A tryptophan stood out on one helix of the target, an HTH hxlR-type domain-containing protein, with a lysine beside it and a leucine a turn away. A 63-residue, three-helix minibinder was modelled against this patch and the surrounding helical surface. All structures and binding outcomes here were computer predictions, not measurements.

Target sequence: MVRKACSAAPNVLSPQCPTRMVLDLIADKWTTLVIYLLSQGTRRYGELQREVGGISQKMLTQTLRKLEHDGLVKRVVYPEVPPRTEYSLTELGTTLREPLGALCKWAVEHLPDVEKARKAGARQRARASEALSA

Starting binder: PSPAERRRMAEHAAFLLSLVLLSEGDPEDDERFLEVVARYARIAESERVEAAVRRTAEYVRSR

Modelled complex:
Amino acid sequence: MVRKACSAAPNVLSPQCPTRMVLDLIADKWTTLVIYLLSQGTRRYGELQREVGGISQKMLTQTLRKLEHDGLVKRVVYPEVPPRTEYSLTELGTTLREPLGALCKWAVEHLPDVEKARKAGARQRARASEALSA
Amino acid sequence: PSPAERRRMAEHAAFLLSLVLLSEGDPEDDERFLEVVARYARIAESERVEAAVRRTAEYVRSR
Repeated sequence: MVRKACSAAPNVLSPQCPTRMVLDLIADKWTTLVIYLLSQGTRRYGELQREVGGISQKMLTQTLRKLEHDGLVKRVVYPEVPPRTEYSLTELGTTLREPLGALCKWAVEHLPDVEKARKAGARQRARASEALSA
Repeated sequence: PSPAERRRMAEHAAFLLSLVLLSEGDPEDDERFLEVVARYARIAESERVEAAVRRTAEYVRSR
């Protein structure tokens, strides 16, 4: 049996901690968007490309490879010309719906608070810069 | 989309927007991402989130 560094006493300051690895995954904005889209059902690569719109093909491919490697997304290739590739959430991937849903509810409720906090920080930085110049 | 689906889309758009607001990513990448979020907010018919996306895009350009 392999003892995990995080299993008895999680240390999110360690980059090897499994809890931190999951937090890093869901904090990535492009990864989160892809998970959201796949939570709605299976998508072909072209559908994802169109639905995401602003992502480069390289970025989308990298995101999907990472999710597949992490066991959250499964890929099925049908041998057509050109090949048709479909993506869907694995059983493990679908477990992310609930925690992401909680974060979505938090965000809707607190979006104005987040915006206010970011604007206050920006004004404080600007005032500090002006004081140094004076 | 149904009213319930629109509500869920708006909730997701707000979450995605908060990820941009709470991070200091590459501005060019953030702008591309915000274009996607704006589309979802429009489909969700959420004027509040659409307005927030526009304000965030301005913020990203200025930082």

The binder's second helix covered that patch, the target's Lys29, Trp30 and Leu33. Its first helix laid mostly nonpolar side chains against target residues including Thr32, Cys104, Ala107 and Val114, while its third reached Leu111 and Glu115. Each mutant was made from, and compared with, the best design so far, called the template.

## Mutant 1: Ser23Met

Ser23Met lengthened a binder loop residue that only grazed the target's Arg118. The mutation was predicted to weaken binding and was dropped. Methionine merely brushed target Val114 and Arg118, and the binder shifted, with its Met9 reaching target Tyr36 and Gln40 while its Glu11 left Cys104 and Val108. The longer side chain may have disturbed the first helix's seating for little local gain.

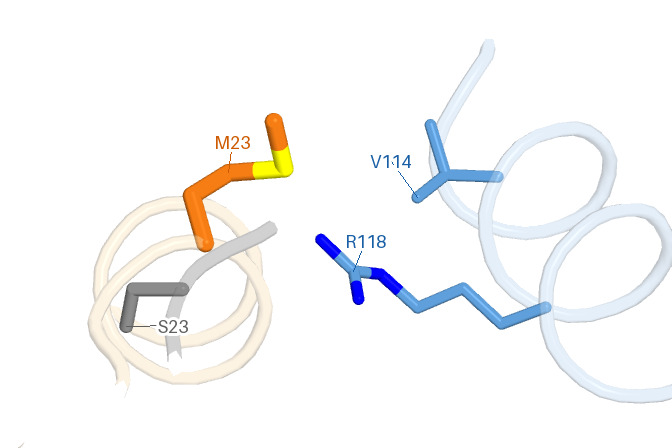
Ser23Met, with the old side chain in gray, the new one in orange, and target Val114 and Arg118 in blue. Each close-up shows one of several predicted models, with close polar atoms joined by dashes; the text follows the consensus of the predictions, so the two can differ.

## Mutant 2: Ala52Tyr

In the binder's third helix, Ala52Tyr put an aromatic ring where a methyl group had rested against target Leu111. This was predicted to be very harmful, and alanine stayed. No reliable binding arrangement emerged, perhaps because the space could not accommodate so large a side chain.

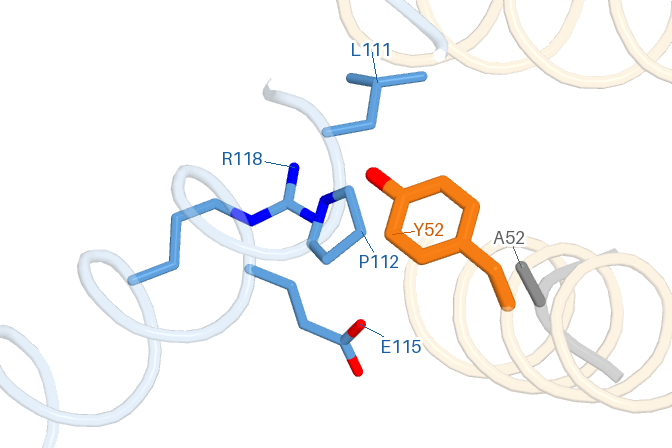
Ala52Tyr beside target Leu111, Pro112, Glu115 and Arg118.

## Mutant 3: Asp29Lys

Asp29Lys reversed a charge in the binder's second helix, where aspartate formed a salt bridge with target Lys29 and both touched and hydrogen-bonded to Trp30. Predicted binding weakened sharply, so the template stood. The mutant could not be placed with confidence. Replacing an attraction with repulsion between two lysines was a likely cause.

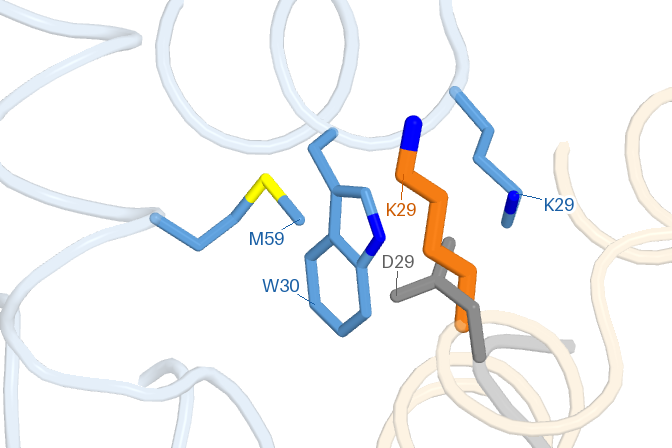
Asp29Lys overlaid on the earlier design's pose, with target Lys29, Trp30 and Met59.

## Mutant 4: Phe33Asp

The binder's Phe33, in the second helix, lay against target Lys29, Trp30 and Leu33, and Phe33Asp exchanged its ring for a short acid. The change was predicted to be severely harmful and was discarded. The model found no dependable complex. A carboxylate is costly to remove from water and probably could not replace the ring's nonpolar packing.

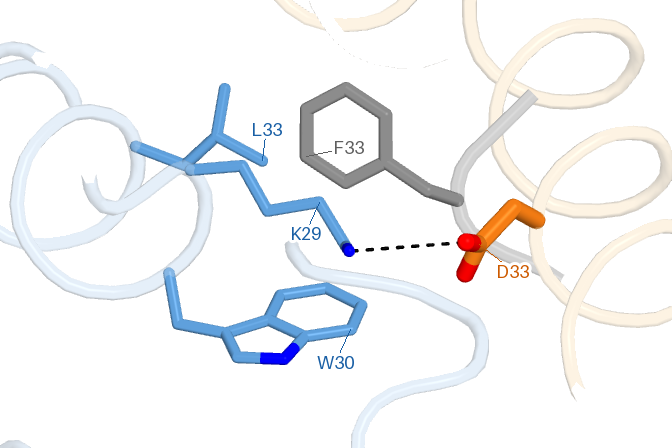
Phe33Asp with target Lys29, Trp30 and Leu33.

## Mutant 5: Phe33Glu

Phe33Glu replaced the same binder ring, over target Lys29, Trp30 and Leu33, with an acid one carbon longer. It too was predicted to weaken binding greatly, and phenylalanine remained. The binder's position was again uncertain, suggesting that extra reach did not compensate for the missing ring.

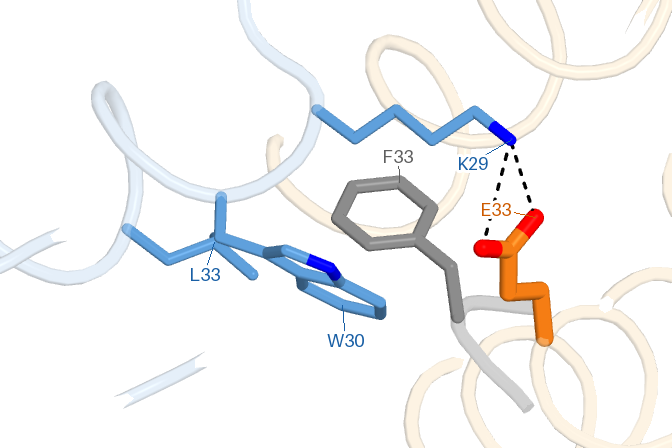
Phe33Glu facing target Lys29, Trp30 and Leu33.

## Mutant 6: Phe15Tyr

Phe15Tyr added a hydroxyl to a ring in the binder's first helix that nestled among target Thr32, Leu100, Leu103, Cys104 and Ala107. The mutation was predicted to be helpful, and this mutant became the template. Tyrosine kept most of the packing and hydrogen-bonded to the backbone of target Ile26. The gain probably came from a polar tip finding a partner while the ring stayed seated.

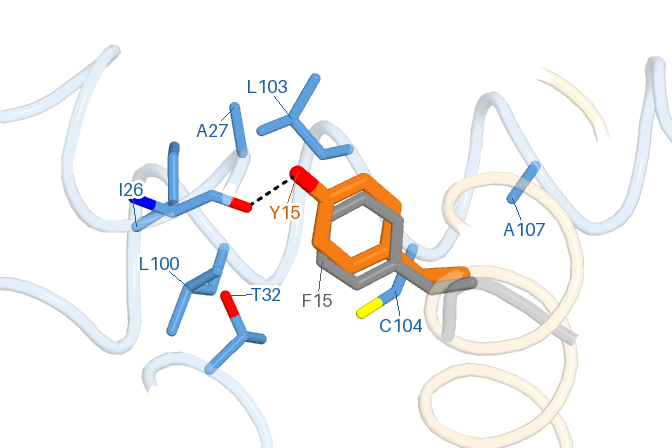
Phe15Tyr among target Ile26, Ala27, Thr32, Leu100, Leu103, Cys104 and Ala107.

## Mutant 7: Phe33Glu

On the Tyr15 template, Phe33Glu again replaced the binder ring covering target Lys29, Trp30 and Leu33. Binding was predicted to weaken, and the mutation was left behind. Glutamate touched Lys29 and Trp30 and formed a salt bridge with the lysine, but lost Leu33. The binder's Asp29 also lost its bridge to that lysine, so the new acid apparently just took over an existing partner.

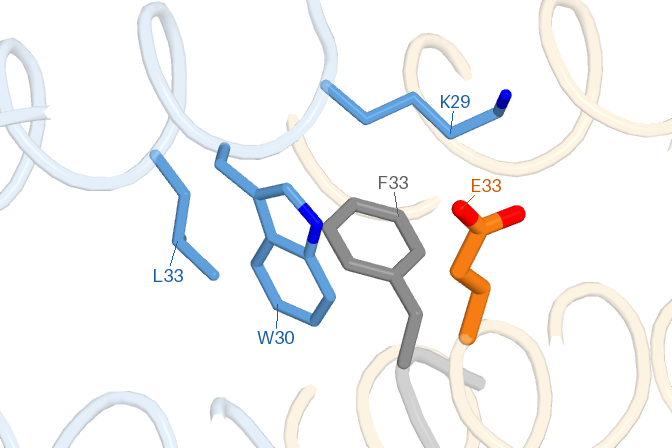
Phe33Glu near target Lys29, Trp30 and Leu33.

## Mutant 8: Phe33Tyr

Phe33Tyr kept the binder ring that met target Lys29, Trp30 and Leu33, but gave it a hydroxyl. The predicted effect was very harmful, and the template was unchanged. With no trustworthy complex to inspect, one possible explanation was that this hydroxyl, unlike that of binder Tyr15, lacked room or a partner.

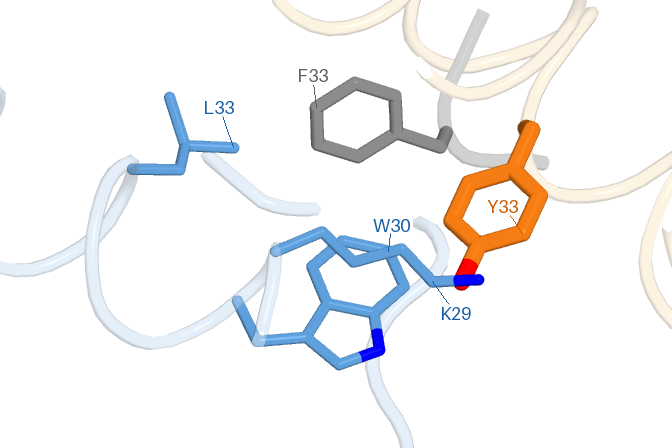
Phe33Tyr with target Lys29, Trp30 and Leu33.

## Mutant 9: Tyr15Ala

Tyr15Ala cut back the binder side chain that bonded to the backbone of target Ile26 and pressed against Thr32, Leu103, Cys104 and Ala107. This was predicted to weaken binding greatly, so tyrosine was retained. Alanine reached only target Ala107 and Val108, and the binder moved, its Ala14 losing those same residues. The large ring seemed to anchor the first helix.

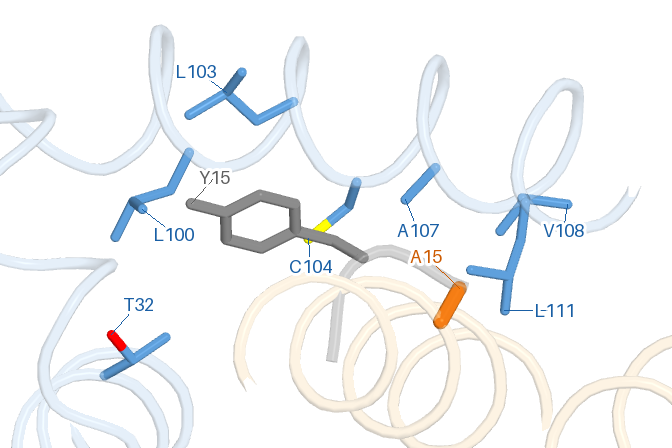
Tyr15Ala among target Thr32, Leu100, Leu103, Cys104, Ala107, Val108 and Leu111.

## Mutant 10: Tyr40Arg

In the binder's second helix, Tyr40Arg swapped a ring lying on target Leu33, Tyr36 and Leu37 for a flexible, positive side chain. It was predicted to strengthen binding and joined Tyr15 in the template. Arginine only skimmed those residues and target Glu51. Binder His12 gained target Leu33 and binder Val36 gained Trp30, while binder Leu16 lost Thr32 and Leu33. Attraction to Glu51 may have helped, but the contacts did not clearly explain the result.

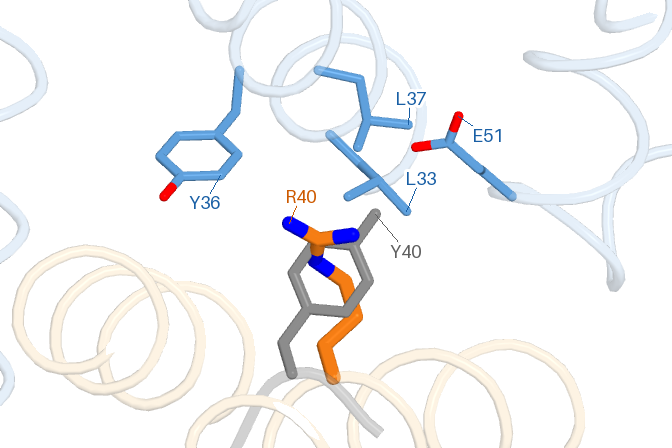
Tyr40Arg beside target Leu33, Tyr36, Leu37 and Glu51.

## Mutant 11: Glu5Asp

Glu5Asp shortened an acid early in the binder's first helix that hydrogen-bonded to target Tyr36. The mutation was predicted to be harmless but brought no clear benefit, and it was not adopted. Aspartate made no lasting contact with the target, which suggested that the original bond contributed little.

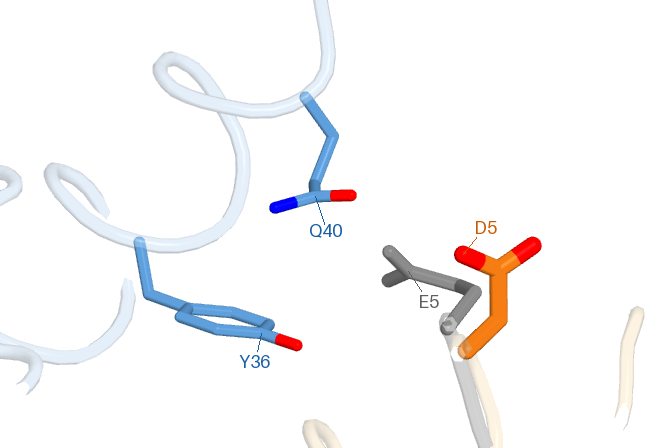
Glu5Asp with target Tyr36 and Gln40.

## Mutant 12: His12Gln

His12, in the binder's first helix, touched target Leu33, Tyr36 and Cys104, and His12Gln replaced its ring with an amide. Predicted binding strengthened, making this the new template. Glutamine kept only Tyr36, but binder Leu16 now settled onto target Thr32, Leu33 and Tyr36. The more flexible side chain may have let this leucine pack better, outweighing losses such as binder Glu11's contact with target Cys104.

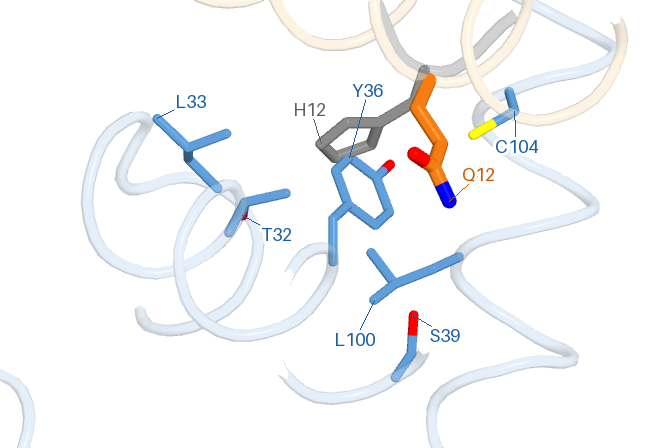
His12Gln among target Thr32, Leu33, Tyr36, Ser39, Leu100 and Cys104.

## Mutant 13: Phe33Asp

With Gln12, Tyr15 and Arg40 in the binder, Phe33Asp again removed the ring from target Lys29, Trp30 and Leu33. It was predicted to be very harmful and was set aside. Aspartate paired with Lys29 and touched Trp30 but missed Leu33. Salt bridges from binder Asp29 to target Lys29 and from binder Glu24 to target Arg118 also disappeared. The new charge pair apparently could not repay these losses.

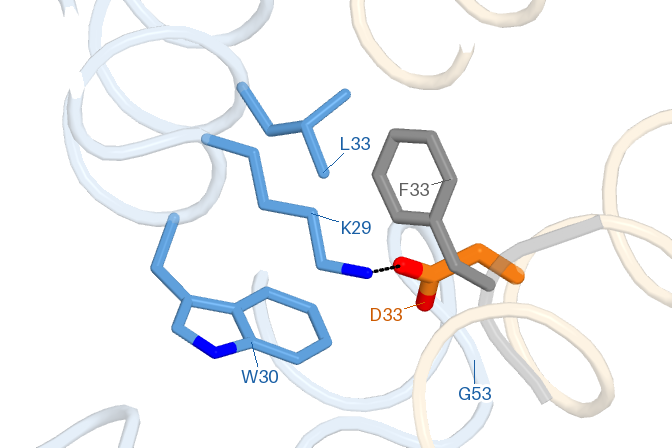
Phe33Asp near target Lys29, Trp30, Leu33 and Gly53.

## Mutant 14: Phe33Tyr

On the same template, Phe33Tyr added a hydroxyl to the binder ring contacting target Lys29, Trp30 and Leu33. Much weaker binding was predicted, and phenylalanine stayed. Tyrosine held Lys29 and Trp30, but both it and binder Arg40 lost target Leu33. As with the acids, a polar group seemed poorly suited to this nonpolar spot.

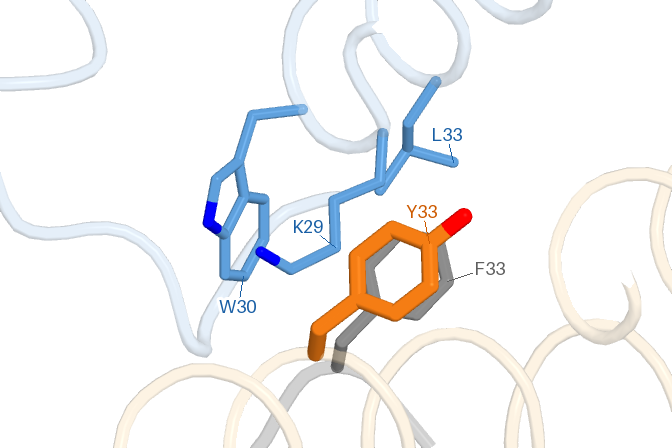
Phe33Tyr facing target Lys29, Trp30 and Leu33.

## Mutant 15: Asp30Trp

Asp30Trp placed a bulky aromatic in the binder's second helix, where aspartate had formed a salt bridge with target Lys29. The mutation was predicted to be highly harmful and was not kept. No convincing complex resulted, so the lost charge and the added bulk both remained plausible causes.

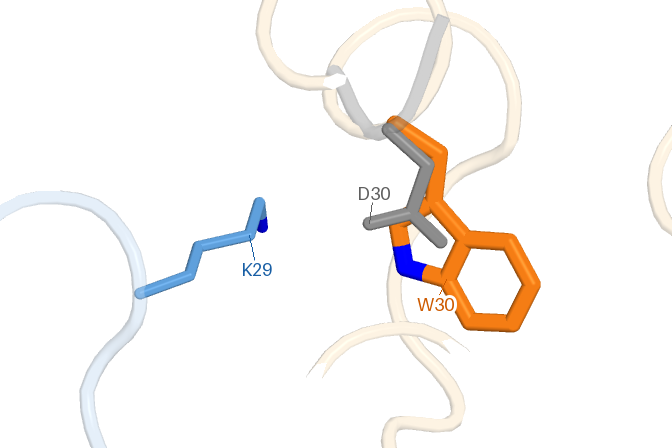
Asp30Trp overlaid on the earlier design's pose, with target Lys29.

## Mutant 16: Tyr59Val

Tyr59Val shrank a residue in the binder's third helix that leaned on target Arg118 and Lys119 and hydrogen-bonded to the arginine. Predicted binding was essentially unchanged, and the template kept tyrosine. Valine touched only Lys119, and binder Arg63 came near the similarly charged target Arg118. The tyrosine's contacts with that arginine appeared dispensable.

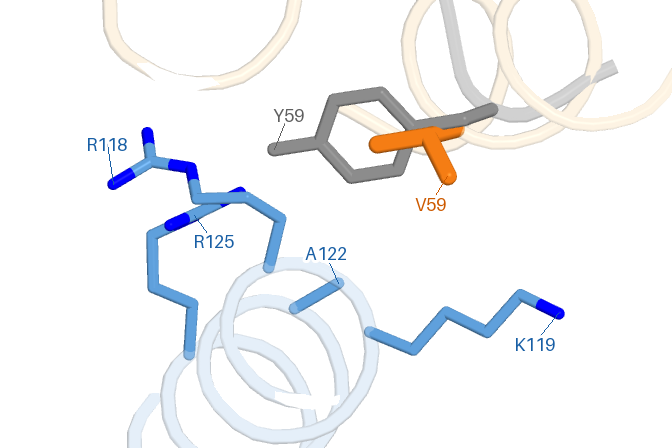
Tyr59Val beside target Arg118, Lys119, Ala122 and Arg125.

## Mutant 17: Asp29Glu

Asp29Glu lengthened the binder acid that paired with target Lys29 and hydrogen-bonded to Trp30. This was predicted to weaken binding, so aspartate remained. Glutamate preserved both interactions, but binder Val36 lost its contact with target Trp30. Despite some packing gained elsewhere, the extra carbon may have worsened the fit around the tryptophan.

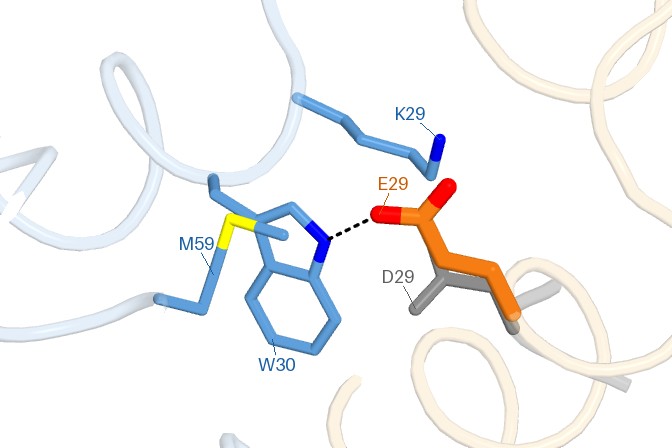
Asp29Glu with target Lys29, Trp30 and Met59.

## The resulting design

The best design was mutant 12, which carried His12Gln + Phe15Tyr + Tyr40Arg and was predicted to bind far more strongly than the starting binder.

Final binder: PSPAERRRMAEQAAYLLSLVLLSEGDPEDDERFLEVVARRARIAESERVEAAVRRTAEYVRSR

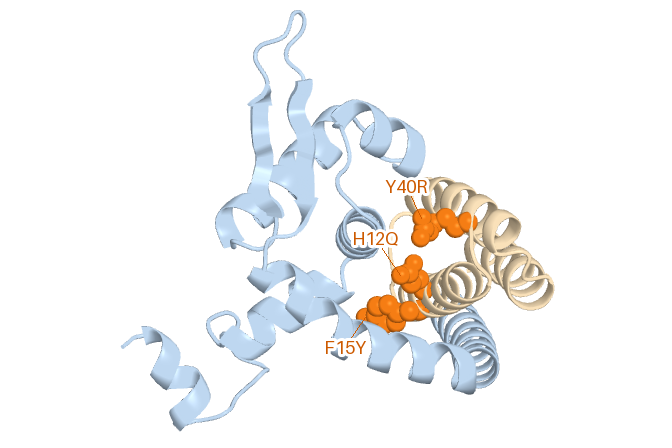
The final complex, with the target in pale blue, the binder in pale orange and the side chains changed from the start as orange spheres.

The predictions favored two aromatic anchors on the binder: tyrosine at 15, filling a largely nonpolar pocket and bonding to the backbone of target Ile26, and phenylalanine at 33, covering target Lys29, Trp30 and Leu33. They also favored aspartates at binder positions 29 and 30 to meet the target's Lys29. Glutamine at 12 and arginine at 40 were preferred to the original rings, possibly through the packing of neighbors such as binder Leu16 and Val36. Binder positions 5 and 59 tolerated the smaller residues tried.

The changes to avoid in the binder, according to the predictions, were an acid or tyrosine at 33, loss of the ring at 15, a reversed charge or longer acid at 29, tryptophan at 30, and added bulk at 23 or 52.